Q: What surface does this nanobody cover on its target, nitrogen regulatory protein P-II from Nitrospirota?

Target sequence: MQMLMIVFRSSLKERVDELLRDCDVRQFTEINEAVGQGQSGPAEGAQFYPGTNTIVLVALDDAHVEKVAQAVQAWCRQVEDHPGWQRPSIRVFAFPCTQIA

Starting nanobody: QWQLVESGGGLVQAGGSLRLSCTASGFDISIHTMGWYRQTAGNEREWVAFIKLFDKTKYADSVKGRFTISRDNAKNTVYLQMNSLKPEDTAVYYCATPELGIDPETSRPVYWGQGTPVTVSS

This is the structural model for those sequences.
């Protein structure tokens, strides 16, 4: 089991909600309007100020984590197919976890 | 550079079947939402069916149970199997890719095929 932490620009919420539905992720915790202080570079989508981030937290088994990873990768590839679209400001982290209660 | 080429339209009697095909070039349909739309004379184009990542599908109420959308990613081709056709299914059918990030039934497609006419006679 892994805890999935999805950090994205809040303006992307509708697209991320659709992505989660397509991945059959139906129950998750959402932290809206998070303010981040990160060390950003051009490779990390270096937008320094506009808006807030949203964070989604959900514990998933390994097969389900892979499904979410595939969906995010597909989104990045879709953007590459369309000149002039920006790579989405979305980052996905997975941590080993155990549910105690 | 993106192209959608449709085929399979024609004249069919009510109760009959047709299979529409749409071959894409210049992009990978396996990672895009693909849809079929139709336009009857004097009306705006309306959504019929779409297929999403992981082969998730959705259908307009008027075609549920009669139409099936599918795709063959190796051939970069989307299909619409139309069974139990009715005269009200008479329209020009378009293959399209909806705008990213939006529900296909409310979004405007980015690319369209040329359309293939379907006539269902009573």
């Amino acid at each position: 089991m892994q805890m999935l932490m999805i950090v994205f620009r809040s303006s992307l919420k509708e697209r991320v909600d659709e992505l989660l539905r397509d991945c059959d992720v139906r129950q998750f915790t959402e932290i809206n309007e998070a303010v981040g202080q990160g060390q950003s570079g051009p490779a990390e989508g270096a937008q320094f100020y506009p808006g807030t981030n949203t964070i989604v937290l959900v514990a998933l088994d390994d097969a389900h984590v892979e499904k979410v990873a595939q969906a995010v990768q597909a989104w990045c590839r879709q953007v590459e197919d369309h000149p002039g679209w920006q790579r989405p400001s979305i980052r996905v982290f997975a941590f080993p976890c155990t549910q105690i209660a | 550079q993106w192209q959608l080429v449709e085929s399979g339209g024609g004249l069919v009697q009510a109760g009959g079947s047709l299979r529409l095909s749409c071959t894409a070039s210049g992009f990978d349909i396996s990672i895009h939402t693909m849809g079929w739309y139709r336009q009857t004379a004097g009306n705006e184009r309306e959504w019929v069916a779409f297929i999403k990542l992981f082969d998730k599908t959705k259908y307009a109420d008027s075609v549920k149970g009669r139409f099936t959308i599918s795709r063959d990613n190796a051939k970069n081709t989307v299909y619409l199997q139309m069974n139990s056709l009715k005269p009200e299914d008479t329209a020009v059918y378009y293959c399209a890719t909806p705008e990213l990030g939006i529900d296909p039934e409310t979004s405007r497609p980015v690319y369209w095929g040329q359309g293939t006419p379907v006539t269902v006679s009573s």

A: Mainly the faces of two helices. One region offers the acidic Glu18, Asp22 and neighbouring Asp24. The other offers the small, nonpolar Ala71 and Ala74, followed by Arg77, Gln78 and Asp81. All interfaces here come from modelling, and all effects on binding are computed from them, not measured. Numbering is sequential along each chain, with no antibody scheme. Each variant is made from the best design so far, called the template.

Q: What happens with the binder mutations isoleucine 31 to valine, phenylalanine 54 to histidine, lysine 56 to aspartate and glycine 101 to aspartate?

A: Predicted binding is far weaker, and no reliable pose emerges. In the template, binder Lys56 forms a salt bridge with target Asp24, and binder Gly101 lies near target Glu18. The new aspartates may be repelled by these acids, though no mutation can be blamed individually.

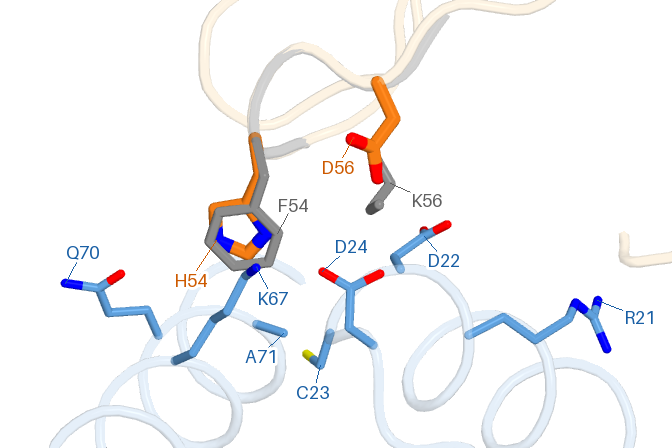
Phenylalanine 54 to histidine and lysine 56 to aspartate, overlaid on the template pose near target Asp22, Asp24 and Lys67, with old side chains gray, new ones orange and target residues blue. These views use one predicted model apiece and draw its polar contacts as dashes; the text goes by what most predictions agree on, which may be fewer bonds.

Q: And isoleucine 31 to phenylalanine, leucine 53 to aspartate and glycine 101 to aspartate?

A: This variant comes out far behind in the prediction, with its placement uncertain. Binder Leu53 normally covers target Ala71 and Ala74, whose methyl groups would offer a buried carboxylate no compensation for losing water. That may be part of the cost.

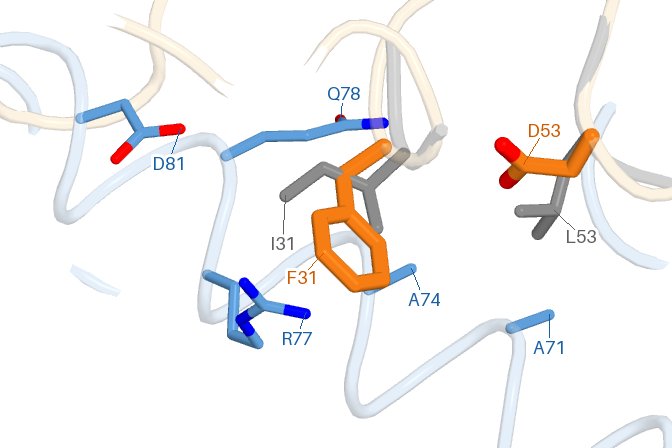
Isoleucine 31 to phenylalanine and leucine 53 to aspartate, overlaid on the template pose beside target Ala71, Ala74 and Arg77.

Q: What about phenylalanine 54 to isoleucine alone?

A: It is predicted to destabilize the complex. The binder's ring rests against target Asp22, Cys23, Lys67 and Ala71. The variant has no dependable pose, but a shorter, branched side chain plausibly cannot span that patch.

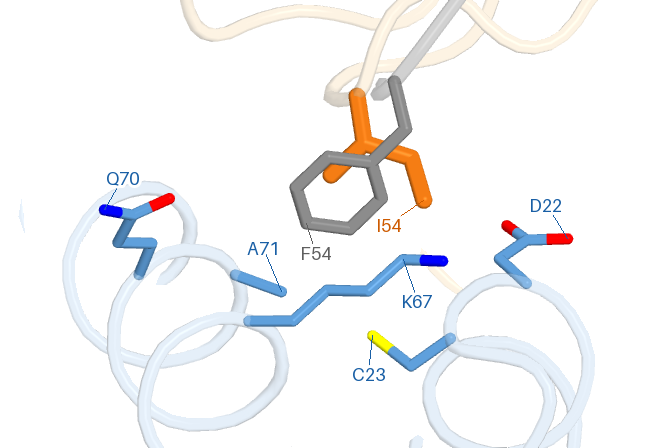
Phenylalanine 54 to isoleucine, with target Asp22, Cys23, Lys67 and Ala71.

Q: And phenylalanine 54 to leucine?

A: Predicted binding is much weaker, again without a settled pose. Both leucine and isoleucine are hydrophobic, so that property alone seems insufficient. The ring's flat shape and reach probably matter.

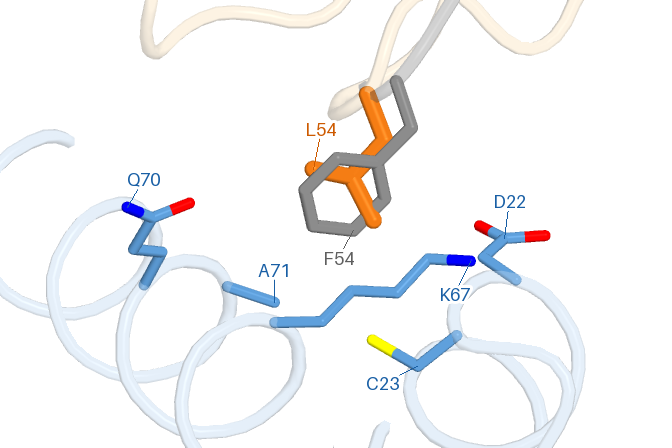
Phenylalanine 54 to leucine, with target Asp22, Cys23, Lys67 and Ala71.

Q: How about phenylalanine 54 to glutamine, leucine 100 to threonine and glycine 101 to glutamate?

A: Together they are predicted to destabilize the complex greatly, and the new contacts are unresolved. Besides removing the ring, they shorten binder Leu100, which lies against target Gln78 and Trp85, and add an acid near target Glu18. Lost packing and repulsion could both contribute.

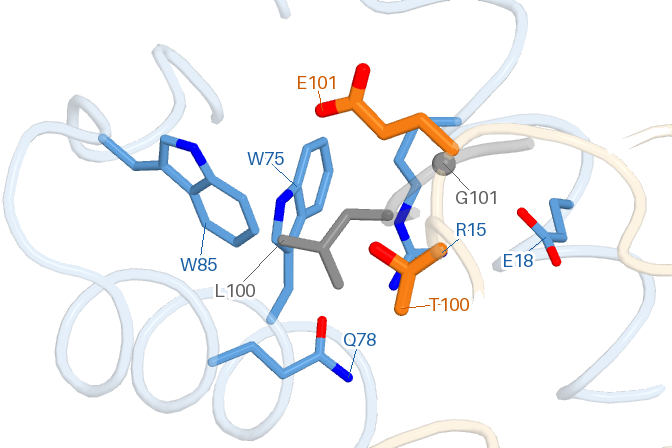
Leucine 100 to threonine and glycine 101 to glutamate, overlaid on the template pose near target Glu18, Gln78 and Trp85.

Q: What does leucine 53 to valine do?

A: It comes out behind in the prediction and cannot be placed reliably. Valine is one carbon shorter and branches closer to the backbone. Target Ala71 and Ala74 project very little, so the binder may need leucine's length to meet them.

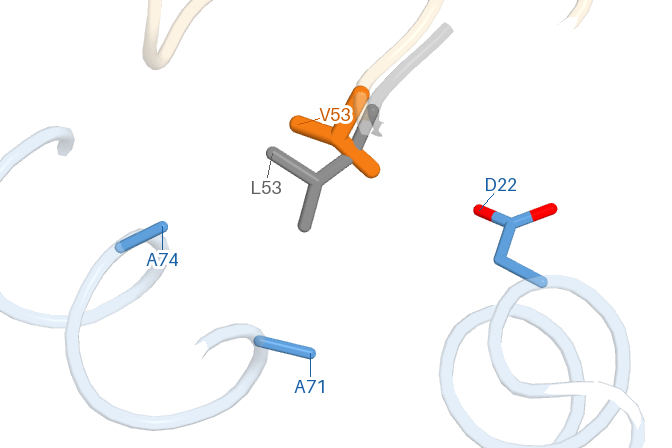
Leucine 53 to valine, with target Asp22, Ala71 and Ala74.

Q: And aspartate 28 to glycine, phenylalanine 54 to tyrosine and glycine 101 to alanine?

A: Predicted binding is far weaker, with no clear pose. Glycine cannot keep binder Asp28's salt bridge to target Arg77, and tyrosine adds a hydroxyl to an already packed ring. The separate costs are unknown.

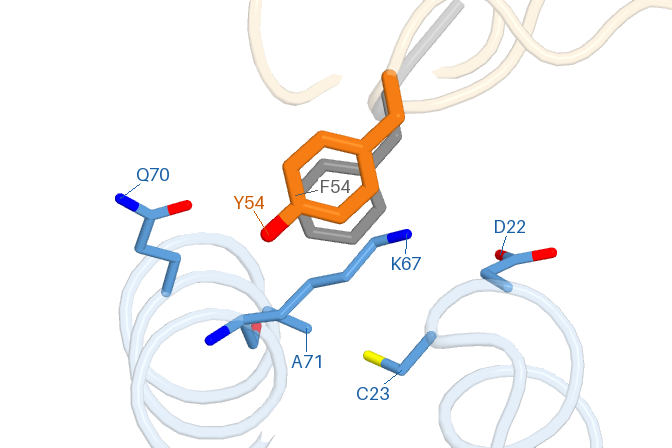
Phenylalanine 54 to tyrosine, overlaid on the template pose near target Asp22, Cys23 and Lys67.

Q: What of isoleucine 31 to aspartate, leucine 53 to phenylalanine and phenylalanine 54 to tyrosine?

A: The combination falls far behind in the prediction. Binder Ile31 ordinarily sits against target Ala74, Arg77 and Gln78. Charge there, plus extra bulk over the target's alanines, might spoil the fit, but there is no trustworthy pose to confirm it.

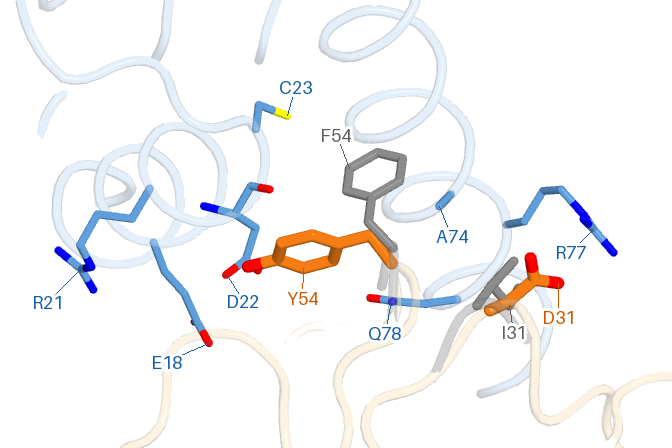
Isoleucine 31 to aspartate and phenylalanine 54 to tyrosine, overlaid on the template pose near target Asp22, Ala74 and Arg77.

Q: What about histidine 32 to tyrosine?

A: It is predicted to stabilize the complex, and this variant becomes the template. Binder His32 touches target Gln78 and Asp81, hydrogen bonding to the latter. Tyrosine keeps that bond and the Gln78 contact, while its packing shifts from Asp81 to target His82. The longer aromatic side chain seems to suit this end of the helix.

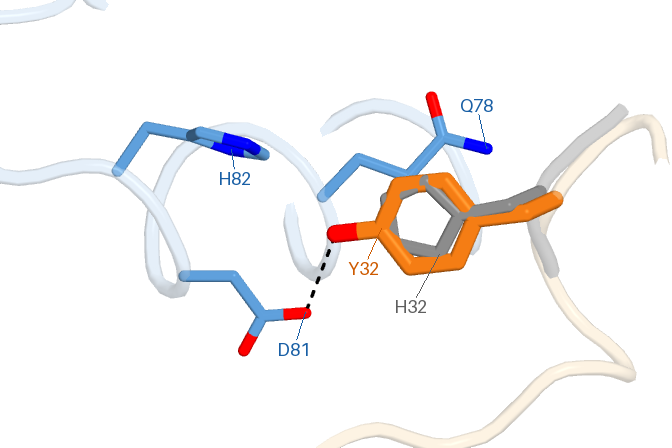
Histidine 32 to tyrosine, with target Gln78, Asp81 and His82.

Q: And tyrosine 32 to glutamine, phenylalanine 54 to tyrosine and glycine 101 to tryptophan?

A: Predicted binding is much weaker, and the pose is uncertain. The binder gives up the ring that meets target His82, while tryptophan may be too bulky beside target Arg15 and Glu18. The added hydroxyl at binder position 54 could also contribute.

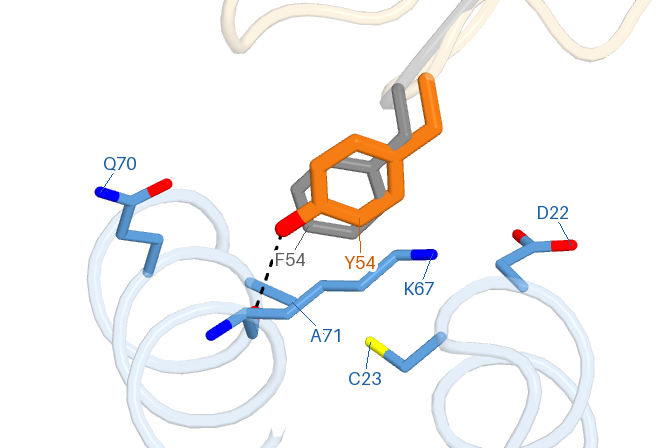
Phenylalanine 54 to tyrosine, with target Asp22, Cys23, Lys67 and Gln70.

Q: How does isoleucine 31 to asparagine fare?

A: It comes out behind in the prediction. Asparagine still touches target Ala74 but loses the packing against Arg77 and Gln78 and the backbone hydrogen bond to Gln78. Binder Asp28's salt bridge also disappears. Gains elsewhere, including a salt bridge from binder Glu99 to target Arg15, apparently do not compensate.

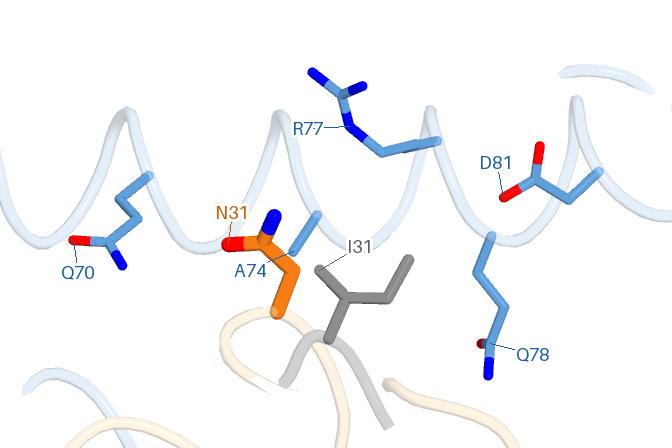
Isoleucine 31 to asparagine, with target Ala74, Arg77 and Gln78.

Q: And isoleucine 31 to proline, phenylalanine 54 to glycine and aspartate 103 to isoleucine?

A: They are predicted to destabilize the complex severely, leaving no convincing pose. Glycine removes the ring spanning target Cys23 and Lys67, and proline may distort the binder loop beside target Gln78. Binder Asp103 only grazes target Glu18, so it has little contact to lose.

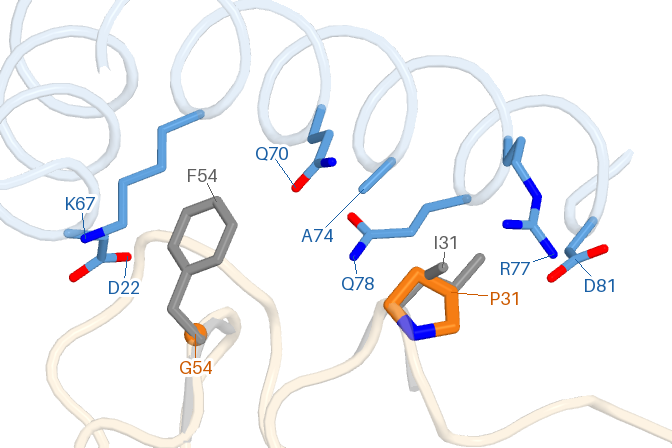
Isoleucine 31 to proline and phenylalanine 54 to glycine, overlaid on the template pose near target Lys67, Ala74 and Gln78.

Q: What about isoleucine 31 to phenylalanine, tyrosine 32 to asparagine and lysine 56 to isoleucine?

A: Predicted binding is weaker. Binder Phe31 retains contact with target Ala74 and Arg77 but not Gln78. Binder Asn32 hydrogen bonds to target Gln78 instead of Asp81, and binder Ile56 touches target Asp22 but cannot pair with Asp24. The salt bridge to target Arg77 goes too. These losses seem to outweigh new contacts from binder Trp2 and Tyr111.

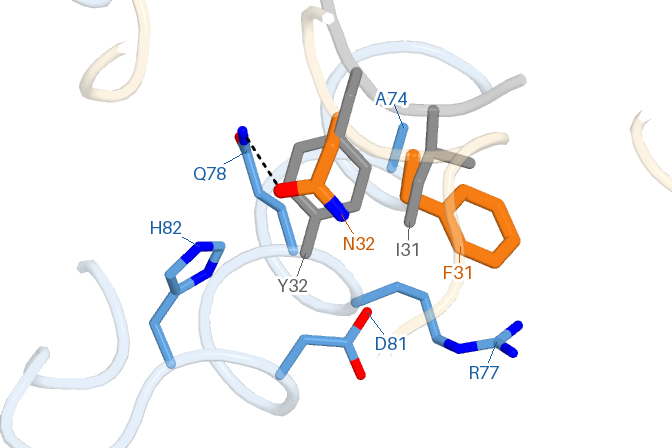
Isoleucine 31 to phenylalanine and tyrosine 32 to asparagine, with target Arg77, Gln78 and Asp81.

Q: And isoleucine 31 to histidine, lysine 52 to asparagine, leucine 100 to glutamine and isoleucine 102 to asparagine?

A: This variant lands far behind in the prediction, with its contacts undetermined. Binder Lys52 forms salt bridges with target Glu18 and Asp22, which neutral asparagine cannot replace. Making the hydrophobic positions polar probably adds to the loss.

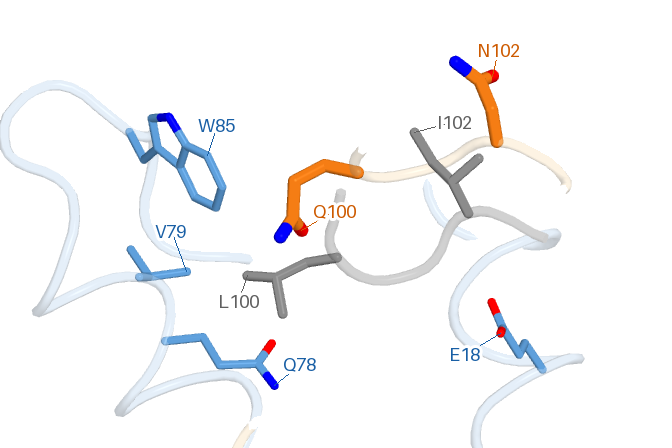
Leucine 100 to glutamine and isoleucine 102 to asparagine, overlaid on the template pose near target Glu18, Gln78 and Trp85.

Q: What follows from lysine 52 to asparagine, leucine 53 to methionine, lysine 56 to tryptophan and glycine 101 to lysine?

A: Much weaker predicted binding, and no reliable placement. The binder loses the lysines facing target Glu18, Asp22 and Asp24. A lysine on another loop does not rescue this combination, perhaps because the charge needs precise positioning.

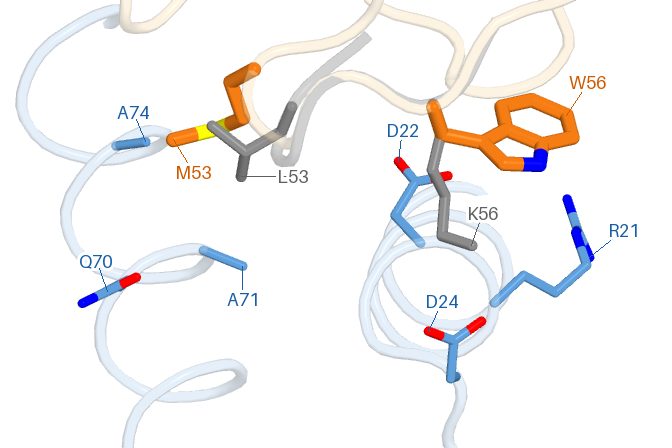
Lysine 56 to tryptophan and leucine 53 to methionine, overlaid on the template pose near target Asp22, Asp24 and Ala71.

Q: And tyrosine 32 to serine, glycine 101 to phenylalanine, isoleucine 102 to valine and aspartate 103 to asparagine?

A: This variant comes out ahead in the prediction, and all four mutations enter the template. Where glycine only skims target Arg15 and Glu18, binder Phe101 nestles against both and reaches target Leu19, Ala71 and Trp75. Binder Val102 meets target Arg15, while the new serine and asparagine make little contact. Elsewhere, binder Phe27 gains target Asp81 and His82, binder Glu99 pairs with target Arg15, and binder Asp28 loses its salt bridge. Filling the space between the helices plausibly helps, though no variant isolates that effect.

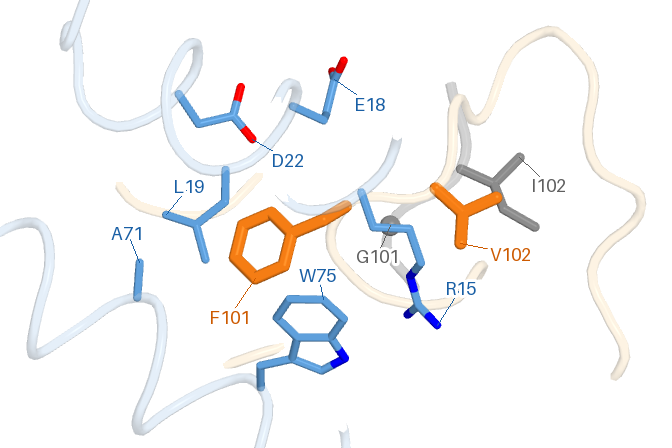
Glycine 101 to phenylalanine and isoleucine 102 to valine, with target Arg15, Leu19 and Trp75.

Q: What about isoleucine 31 to leucine, lysine 52 to serine, phenylalanine 101 to tyrosine and valine 102 to isoleucine?

A: They are predicted to destabilize the complex greatly, and the pose is unresolved. Serine cannot maintain the salt bridges to target Glu18 and Asp22, and tyrosine may push a hydroxyl against target Leu19 and Trp75. Either could matter.

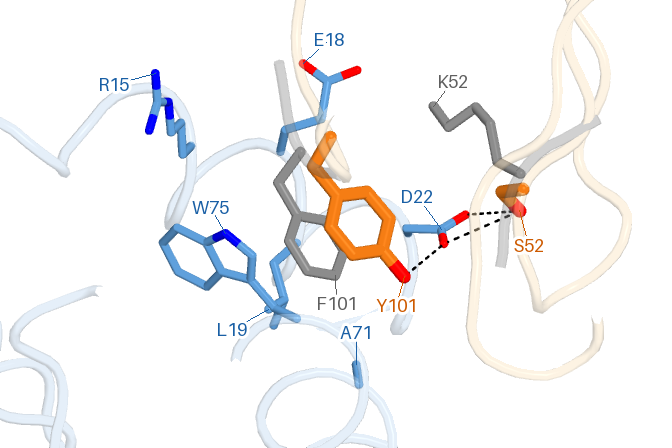
Phenylalanine 101 to tyrosine and lysine 52 to serine, with target Glu18, Leu19, Asp22 and Trp75.

Q: And lysine 52 to serine, leucine 53 to valine, phenylalanine 54 to tyrosine and glutamate 99 to glutamine?

A: Predicted binding is far weaker, without a dependable pose. The charged partners of target Arg15, Glu18 and Asp22 are removed, and binder Val53 is already unfavorable alone in the starting design. Several costs probably accumulate.

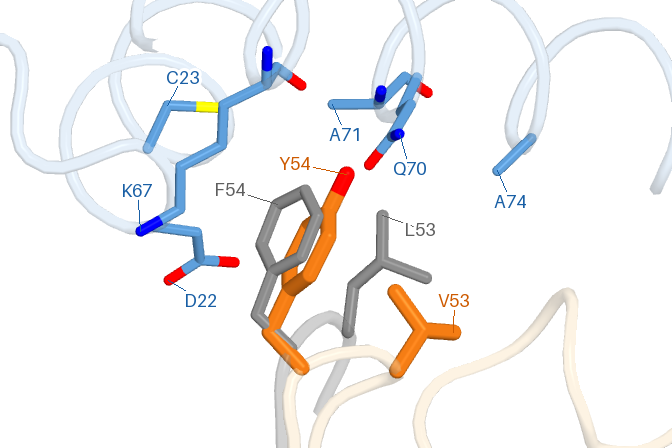
Phenylalanine 54 to tyrosine and leucine 53 to valine, overlaid on the template pose near target Cys23, Ala71 and Ala74.

Q: How about serine 32 to tyrosine, proline 98 to leucine and glutamate 99 to leucine?

A: Predicted binding is much stronger, and all three are kept. Binder Tyr32 lies against target Gln78, which serine hardly reaches, and hydrogen bonds to target Asp81 and His82. Binder Leu99 gives up glutamate's salt bridge with target Arg15, keeps contact with target Trp85 and adds Gln78. Binder Leu98, like the proline, only brushes the target. The binder's Asp28 regains its salt bridge and its Phe54 regains target Asp22, while its Phe27 contacts go. Added hydrogen bonds and nonpolar packing may explain the gain, but the credit belongs to the set.

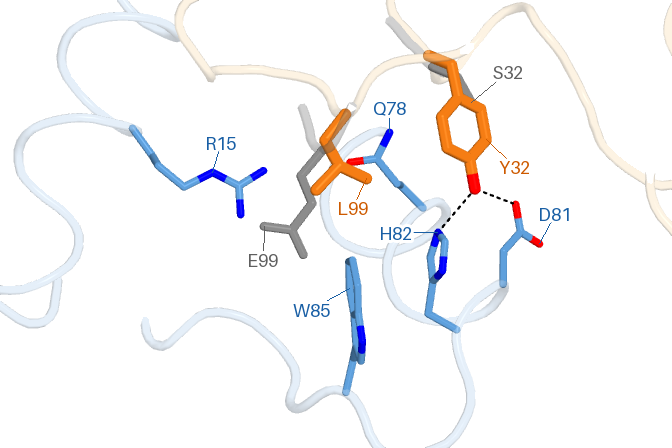
Glutamate 99 to leucine and serine 32 to tyrosine, with target Gln78, Asp81, His82 and Trp85.

Q: Which design is best overall?

A: That variant, with this sequence: QWQLVESGGGLVQAGGSLRLSCTASGFDISIYTMGWYRQTAGNEREWVAFIKLFDKTKYADSVKGRFTISRDNAKNTVYLQMNSLKPEDTAVYYCATLLLFVNPETSRPVYWGQGTPVTVSS

It differs from the start at binder Tyr32, Leu98, Leu99, Phe101, Val102 and Asn103. It comes out far ahead of the start in the prediction, and its interface is modelled with confidence.

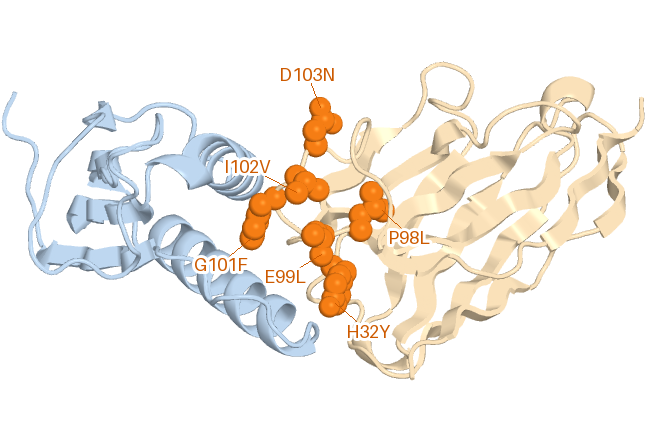
The whole final complex, with the target pale blue, the binder pale orange and side chains that differ from the start as orange spheres.

Q: What does this target want from a binder?

A: The predictions favor closely fitted nonpolar side chains bordered by matching charges. On the binder, single mutations support Ile31 along the helix, Leu53 over the target's alanines, the Phe54 ring beside target Cys23 and Lys67, and Tyr32 hydrogen bonding to target Asp81. Evidence from combinations favors binder Phe101 against target Leu19 and Trp75, and binder Leu99 and Leu100 around target Gln78.

At the border, the favored design keeps binder Lys52 and Lys56 opposite target Glu18, Asp22 and Asp24. Binder Asp28 pairs with target Arg77, although one improved variant does without that bridge.

The predictions argue against shortening binder Leu53, swapping Phe54 for an aliphatic residue or making Ile31 polar. Less certainly, because those mutations come in groups, they also disfavor removing the lysines or placing acids beside the target's acidic patch.